Side-chain replacements in a minibinder against 5-carboxymethyl-2-hydroxymuconate isomerase

The target is 5-carboxymethyl-2-hydroxymuconate isomerase from Psychrosphaera. Its site is a mainly helical surface that runs from an acidic end, across small residues and leucines, to a pair of lysines. All structures and binding effects described here are computed, not measured.

Target sequence: MPHCIIEHSENFNKNIDELISSVFTGAAASELFNENDIKTRTLSYANYQVGKTKSPFIHIAAKILSGRTDEQKAKLSGSILLQMKKLDLGDYILTIEVIDIHRESHAGN

Starting binder, 85 residues: GEARRRLRLADRLMDVLAQEDVDEELIRAFLDYYAALVYYLRYHPGGPPPEPPPEVEALLEAMAKGGKKAAKKAAKAIKKAKKKQ

A model of the two together, with the target as the first chain:
Amino acid sequence: MPHCIIEHSENFNKNIDELISSVFTGAAASELFNENDIKTRTLSYANYQVGKTKSPFIHIAAKILSGRTDEQKAKLSGSILLQMKKLDLGDYILTIEVIDIHRESHAGN
Amino acid sequence: GEARRRLRLADRLMDVLAQEDVDEELIRAFLDYYAALVYYLRYHPGGPPPEPPPEVEALLEAMAKGGKKAAKKAAKAIKKAKKKQ
Repeated sequence: MPHCIIEHSENFNKNIDELISSVFTGAAASELFNENDIKTRTLSYANYQVGKTKSPFIHIAAKILSGRTDEQKAKLSGSILLQMKKLDLGDYILTIEVIDIHRESHAGN
Repeated sequence: GEARRRLRLADRLMDVLAQEDVDEELIRAFLDYYAALVYYLRYHPGGPPPEPPPEVEALLEAMAKGGKKAAKKAAKAIKKAKKKQ
């Protein structure tokens, strides 16, 4: 059910396994999900801009079924943030957002 | 205000907790407090700001008084004390 999508600048292509592992671990540590339901994947960008620069970036979107409280969502982003801080990735721009999936229209197996 | 000061301390404390071998119960308590504090500051729900549990409060006070070095020492002491229980 939760989809964790890691968008990043291509300089992090060498870090894919640790990015996936850290985001999975952070989402699991939030205690909101069955671990087997956490889906984590990356998207690499060669062509991007941060303001007027090409600063390295990682943006994490945690897409979850609606109905969690704002405090639960803050726990999710904080837990992911803690895991990301464990990585030694140099200077980069990190952002994490939690996005509600519309529950009433959600379909899947 | 005091809640915003606590968030700045909590952000710095997270750097310490990320790099040290820390008691798992302490990590969970810290993250619960962090989430409550972030919620309080973003949504302004009224009432008093959240209070940290005693061990989290000790780490925040150590950070405030002696920075990351003091917070590291306090976190290690808590882990050692919990192993003796």

The binder meets the site with its first two helices. Each design is made from, and compared with, the best so far, called the reference. Replacements always refer to the binder.

Design 1, p.Ala35Arg + p.Val38Thr, alters two helix 2 residues that rest on target Ala74, with Ala35 also touching target Lys75. Once both are introduced, predicted binding becomes far weaker. No reliable bound arrangement emerges. Arginine may crowd the interface near a like charge, and threonine makes a nonpolar contact more polar, but their effects cannot be separated.

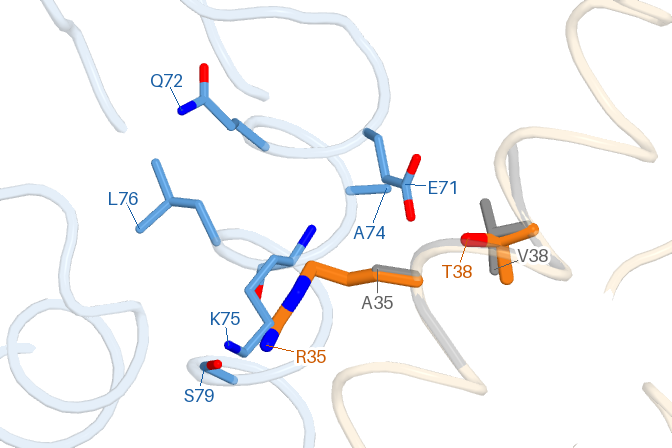
Replacements p.Ala35Arg + p.Val38Thr are overlaid on the earlier pose near target Ala74 and Lys75, with old side chains gray, new ones orange and target residues blue. The close-ups each come from a single predicted structure, whose polar contacts are dashed; the discussion ignores those that don't recur across predictions.

Design 2, p.Tyr34Trp, changes a helix 2 ring lying over target Gly78. The variant's predicted affinity is higher, and it becomes the reference. Tryptophan keeps that contact and also reaches target Leu81. Glycine leaves the helix surface open, and the larger ring probably covers it more fully.

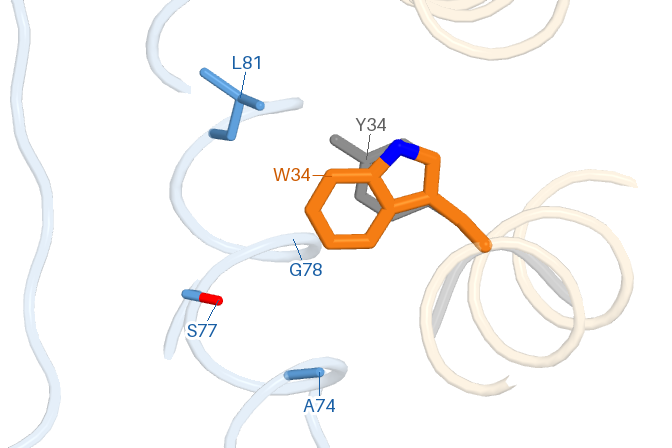
Replacement p.Tyr34Trp is shown with target Ala74, Ser77, Gly78 and Leu81.

Design 3, p.Ala18Arg, changes a helix 1 alanine that nestles against target Lys85 and Lys86 and hydrogen-bonds through its backbone to the latter. Set against the reference, its modelled binding is far inferior. The binder cannot be placed with confidence, plausibly because a long, positive side chain fits poorly beside two lysines.

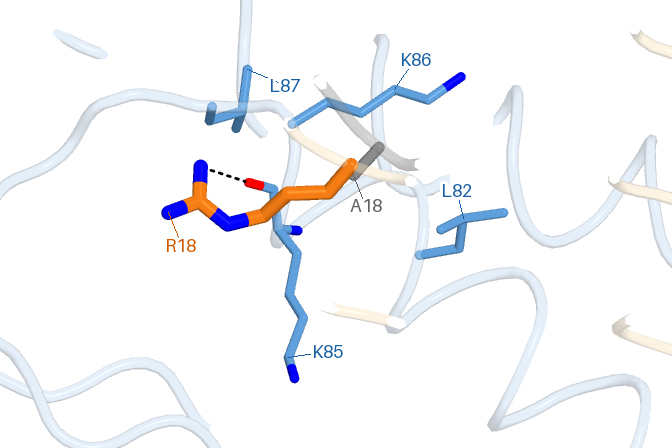
Replacement p.Ala18Arg is shown with target Leu82, Lys85, Lys86 and Leu87.

Design 4, p.Ala36Lys, alters a helix 2 residue that only grazes target Glu71. The prediction is that binding is about flat. Lysine also just brushes the glutamate, so the opposite charges yield no salt bridge.

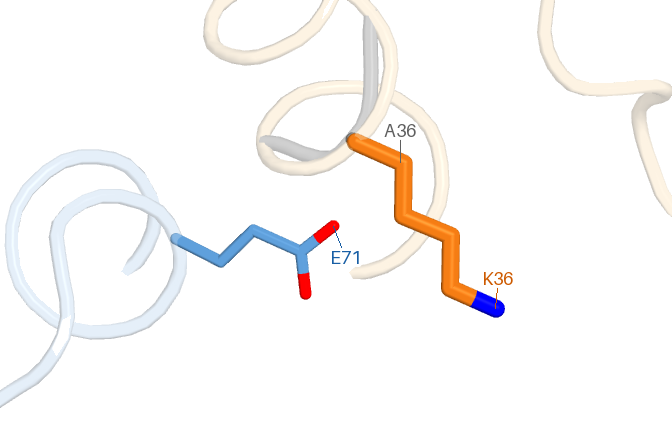
Replacement p.Ala36Lys is shown with target Glu71.

Design 5, p.Ala18Ser + p.Ala36Lys, changes both the alanine against target Lys85 and Lys86 and the one near target Glu71. For this binder, the pair is predicted to hinder binding. Ser18 still touches both lysines but loses the backbone hydrogen bond, Lys36 stays peripheral, and binder Leu31 gains contact with target Gly78. Serine is the likelier cause, since p.Ala36Lys alone changes little.

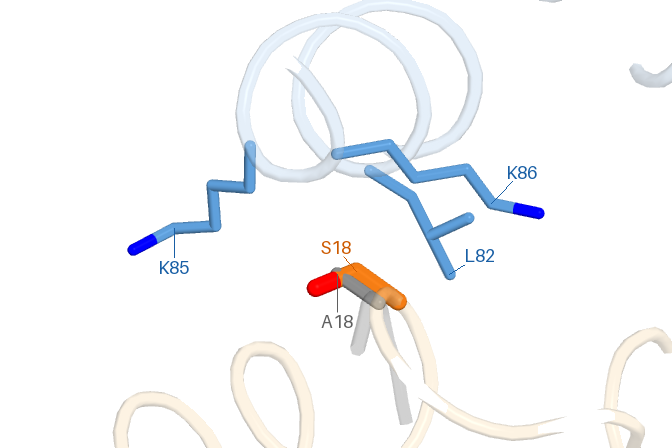
Replacement p.Ala18Ser is shown with target Leu82, Lys85 and Lys86.

Design 6, p.Tyr43His, changes a helix 2 residue that, in the reference, leans on target Asp70 and hydrogen-bonds to it. Introducing histidine is expected to raise binding, and it is carried forward. Both interactions persist, so the contacts do not explain the gain, although the smaller ring may meet the carboxylate at a better angle.

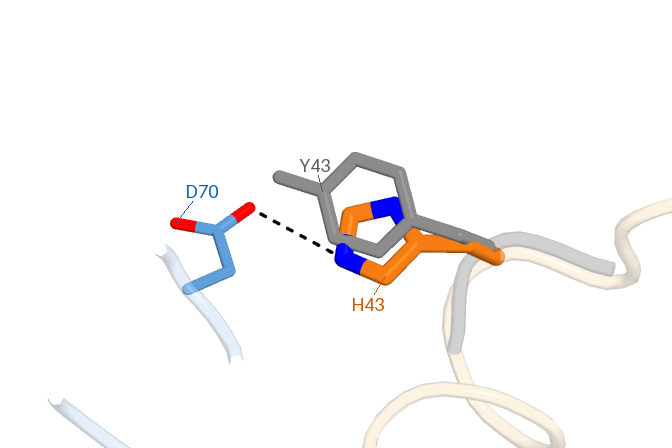
Replacement p.Tyr43His is shown with target Asp70.

Design 7, p.Ala18Val, alters the alanine beside target Lys85 and Lys86. Once valine is introduced, predicted binding becomes much weaker. Valine adds a contact with target Leu82, and binder Leu31 adds one with target Gly78. However, the backbone hydrogen bond to target Lys86 disappears, as does the bond from binder Gln19 to the backbone of target Lys85. The branched side chain probably pushes these partners out of alignment.

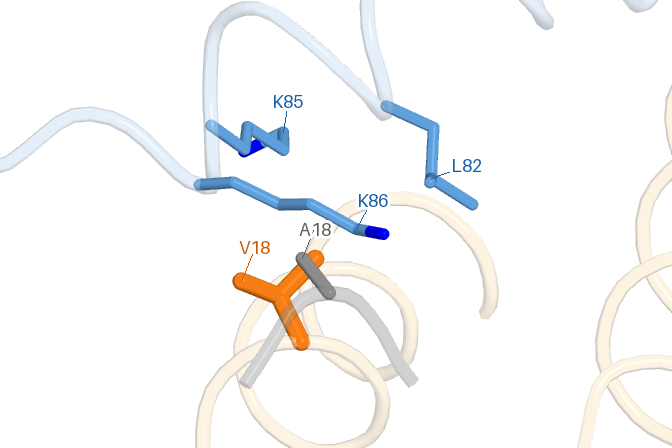
Replacement p.Ala18Val is shown with target Leu82, Lys85 and Lys86.

Design 8, p.His44Tyr + p.Ala75Leu, changes a loop residue and a helix 4 residue, neither in lasting contact with the target. The variant's computed affinity is similar to that of the reference. Both new side chains also stay clear of the interface.

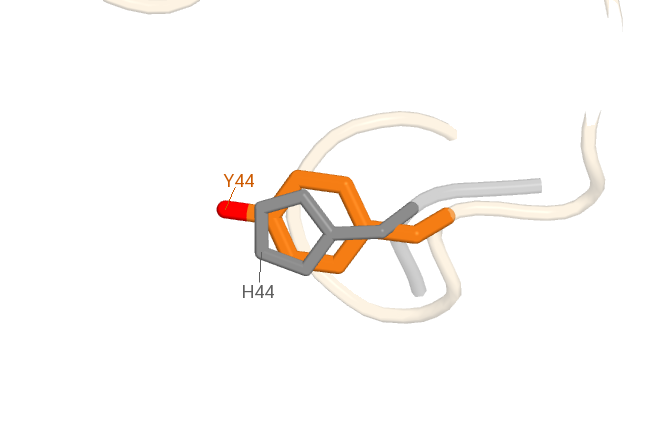
Replacement p.His44Tyr is shown, with no target residue close enough to draw.

Design 9, p.Asp15Leu + p.Ala36Met, alters a helix 1 aspartate salt-bridged to target Lys85 and the alanine skimming target Glu71. Compared with the reference, its modelled binding proves far inferior. No dependable complex is obtained. Leucine cannot form the salt bridge, which is the likely cost, though neither replacement is tested alone.

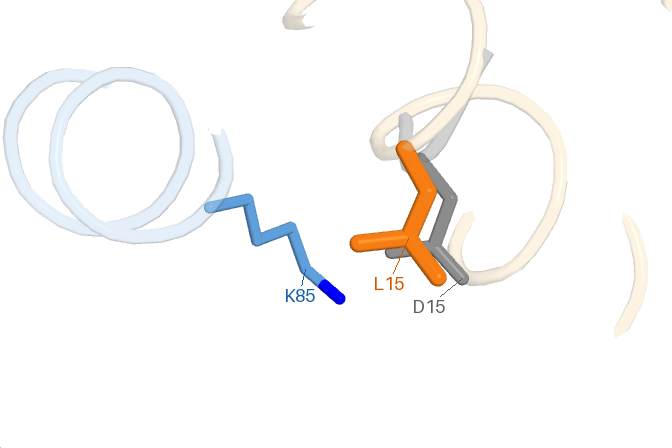
Replacement p.Asp15Leu is overlaid on the earlier pose beside target Lys85.

Design 10, p.Ala35Pro, changes the alanine seated on target Ala74 and Lys75. Here the prediction is that binding is sharply down. Proline keeps both contacts and adds target Glu71, but binder Val38 comes away from target Ala74. Lacking an amide hydrogen, proline probably distorts helix 2.

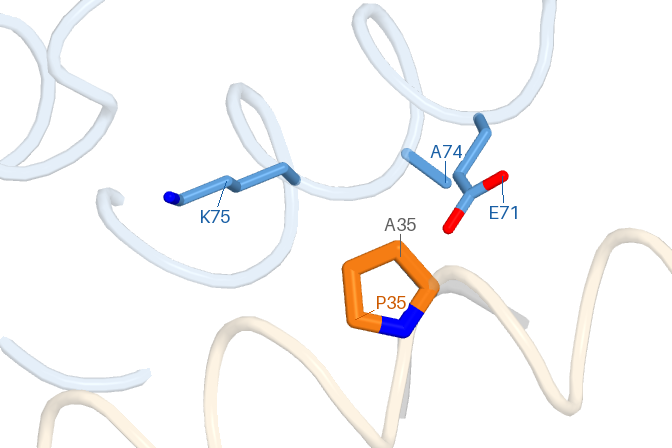
Replacement p.Ala35Pro is shown with target Glu71, Ala74 and Lys75.

Design 11 makes p.Ala18Ser alone, at the contact with target Lys85 and Lys86. For this binder, serine hinders predicted binding. It loses both the packing and the hydrogen bond with target Lys86. Binder Trp34 also leaves target Leu81, while binder Asp32 gains packing against target Lys75. Together with arginine and valine, this suggests a tight space in which even an added hydroxyl is costly and larger groups cost more.

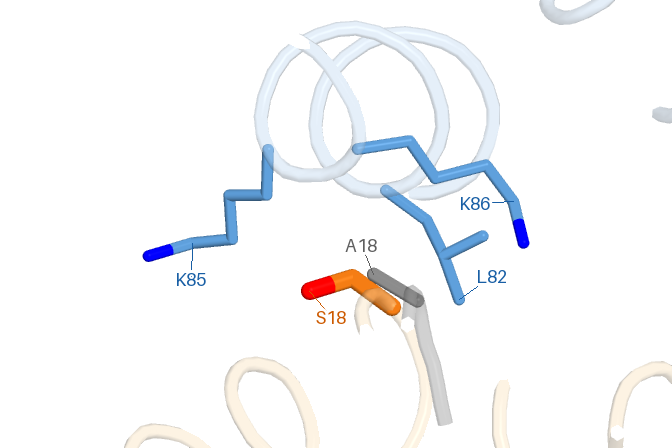
Replacement p.Ala18Ser is shown with target Leu82, Lys85 and Lys86.

Design 12, p.Trp34Gln, exchanges the ring that contacts target Leu81. Introducing glutamine is expected to lower binding greatly. The binder has no well-defined placement, presumably because a flexible polar chain cannot supply the broad surface of tyrosine or tryptophan.

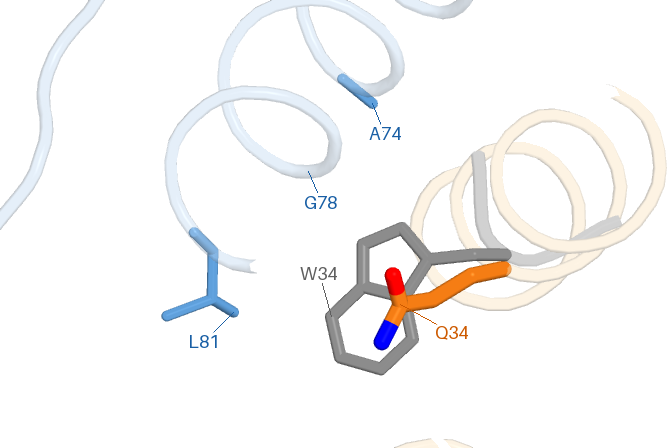
Replacement p.Trp34Gln is overlaid on the earlier pose near target Ala74, Gly78 and Leu81.

Design 13, p.Ile27Ser, alters a helix 2 residue resting against target Leu82. With serine in place, the binder is predicted to be neither appreciably tighter nor weaker. Serine scarcely reaches that leucine. Binder Ala18 loses its hydrogen bond and binder Trp34 its contact with target Leu81, while binder Leu31 gains target Gly78. The contacts do not explain this tolerance, which cautions against attributing other outcomes to a single lost interaction.

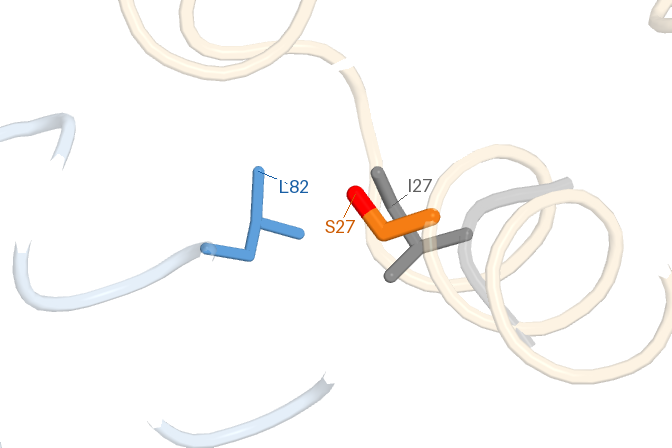
Replacement p.Ile27Ser is shown with target Leu82.

Design 14, p.Arg28Leu + p.Asp32Ser, changes helix 2 residues salt-bridged to target Glu31 and Lys75, respectively. The variant's predicted affinity is lower than that of the reference. Leucine merely lies against the glutamate, serine hardly meets the lysine, and binder Val38 loses target Ala74, although binder Leu31 gains target Gly78. The lost charge pairs probably account for the decline, in unknown proportions.

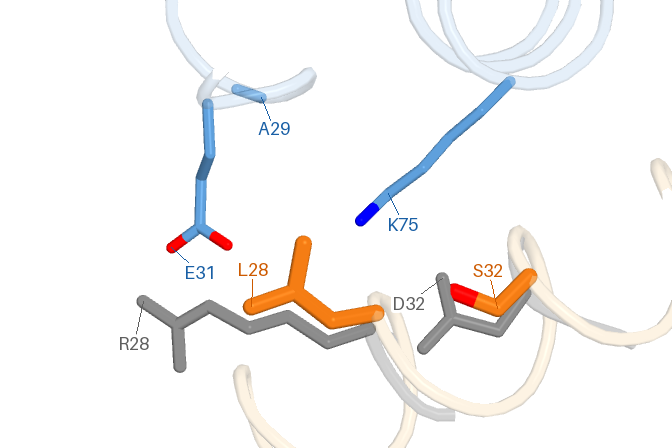
Replacements p.Arg28Leu + p.Asp32Ser are shown with target Ala29, Glu31 and Lys75.

Design 15, p.Ala3Gly + p.Glu51Lys, alters residues in helix 1 and a loop that make no sustained target contact. Set against the reference, its computed binding is superior, and both replacements are carried forward. Neither new residue engages the target, so the contacts offer no explanation, and neither can be credited individually.

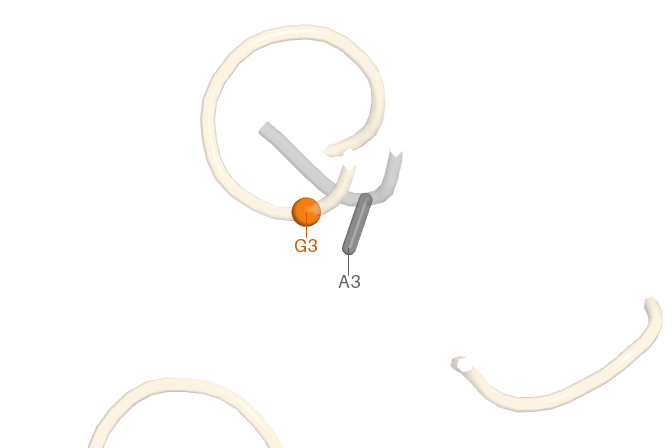
Replacement p.Ala3Gly is shown, with no target residue close enough to draw.

Design 16, p.Val38Gln, changes the valine covering target Ala74. The prediction here is that binding is down. Glutamine makes only glancing contact, suggesting that the target's methyl group is better matched by a compact nonpolar partner.

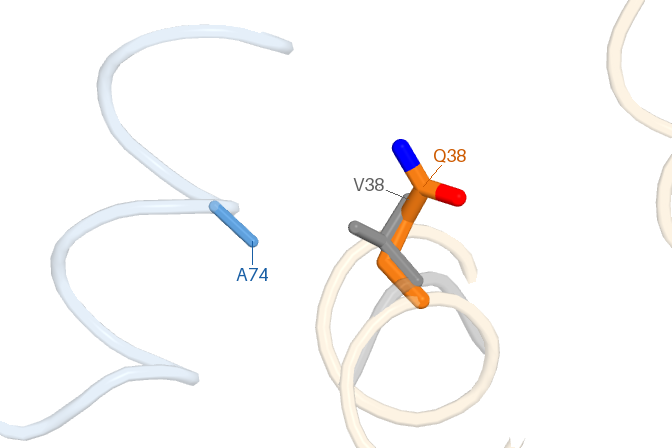
Replacement p.Val38Gln is shown with target Ala74.

Design 17, p.Lys72Arg, alters a helix 4 residue outside the interface. For this binder, the replacement is predicted to be roughly neutral. Arginine keeps the charge and likewise finds no steady partner on the target.

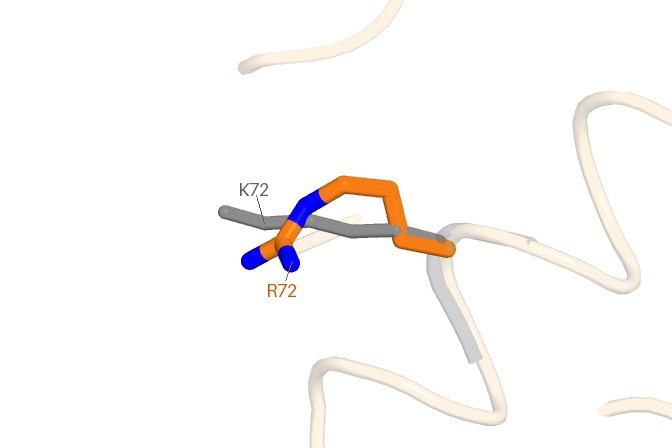
Replacement p.Lys72Arg is shown, with no target residue nearby.

Design 18, p.Lys80Ala, changes another helix 4 lysine with no persistent target contact. Introducing alanine is expected to leave binding essentially intact. It makes no such contact either, and the charge appears dispensable.

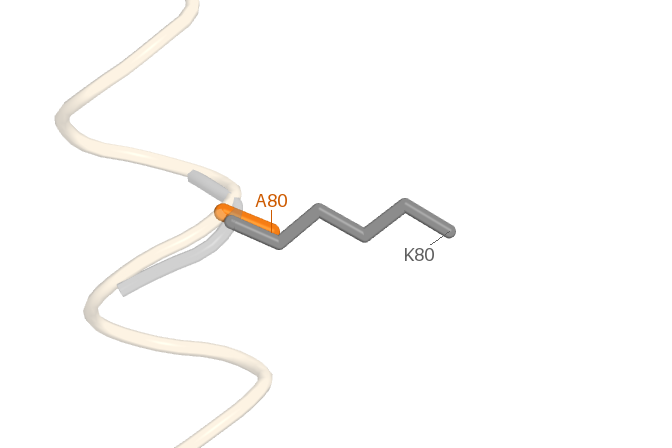
Replacement p.Lys80Ala is shown, with no target residue nearby.

Design 19 makes p.His44Tyr alone, at a loop position with no regular target contact. Once it is introduced, modelled binding stays about the same. Tyrosine remains unengaged, as in design 8.

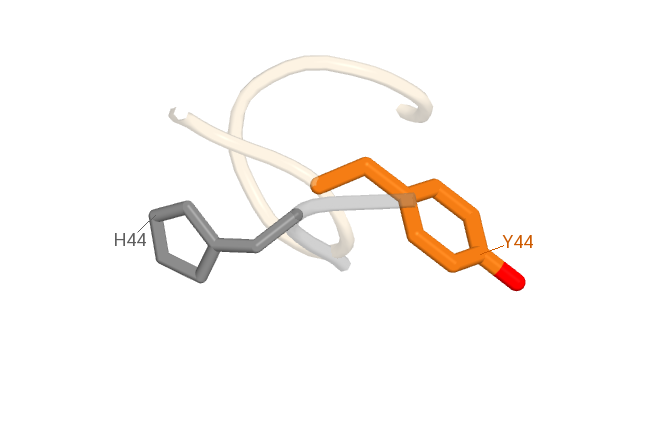
Replacement p.His44Tyr is shown, with no target residue nearby.

The best overall is design 15, which carries p.Ala3Gly + p.Tyr34Trp + p.Tyr43His + p.Glu51Lys. Its predicted binding is far better than that of the starting binder, and its interface is modelled with confidence.

Final sequence: GEGRRRLRLADRLMDVLAQEDVDEELIRAFLDYWAALVYYLRHHPGGPPPKPPPEVEALLEAMAKGGKKAAKKAAKAIKKAKKKQ

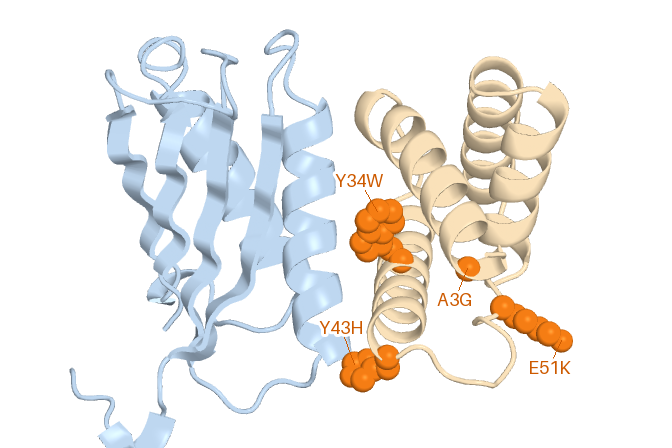
The final complex is shown with the target pale blue, the binder pale orange and side chains that differ from the start as orange spheres.

Against this target, the predictions favor a closely fitted nonpolar center bordered by polar partners. On binder helix 2, they favor tryptophan at position 34 over target Gly78 and Leu81, alanine at 35 and valine at 38 against target Ala74, and histidine at 43 bonded to target Asp70. Binder Arg28 and Asp32 are best retained together, opposite target Glu31 and Lys75. On helix 1, the preference is for alanine at 18 and probably an acidic residue at 15, facing target Lys85. Binder Asp11, Met14 and Gln19 also engage that lysine in the final model, while binder Leu31 meets target Ser79 and binder Tyr39 meets target Asp70 and Glu71, but these positions are untested.

The predictions disfavor enlarging binder position 18, placing proline at 35, putting glutamine at 34 or 38, and probably removing salt bridges. They tolerate serine at 27, lysine at 36 and the replacements tried away from the interface.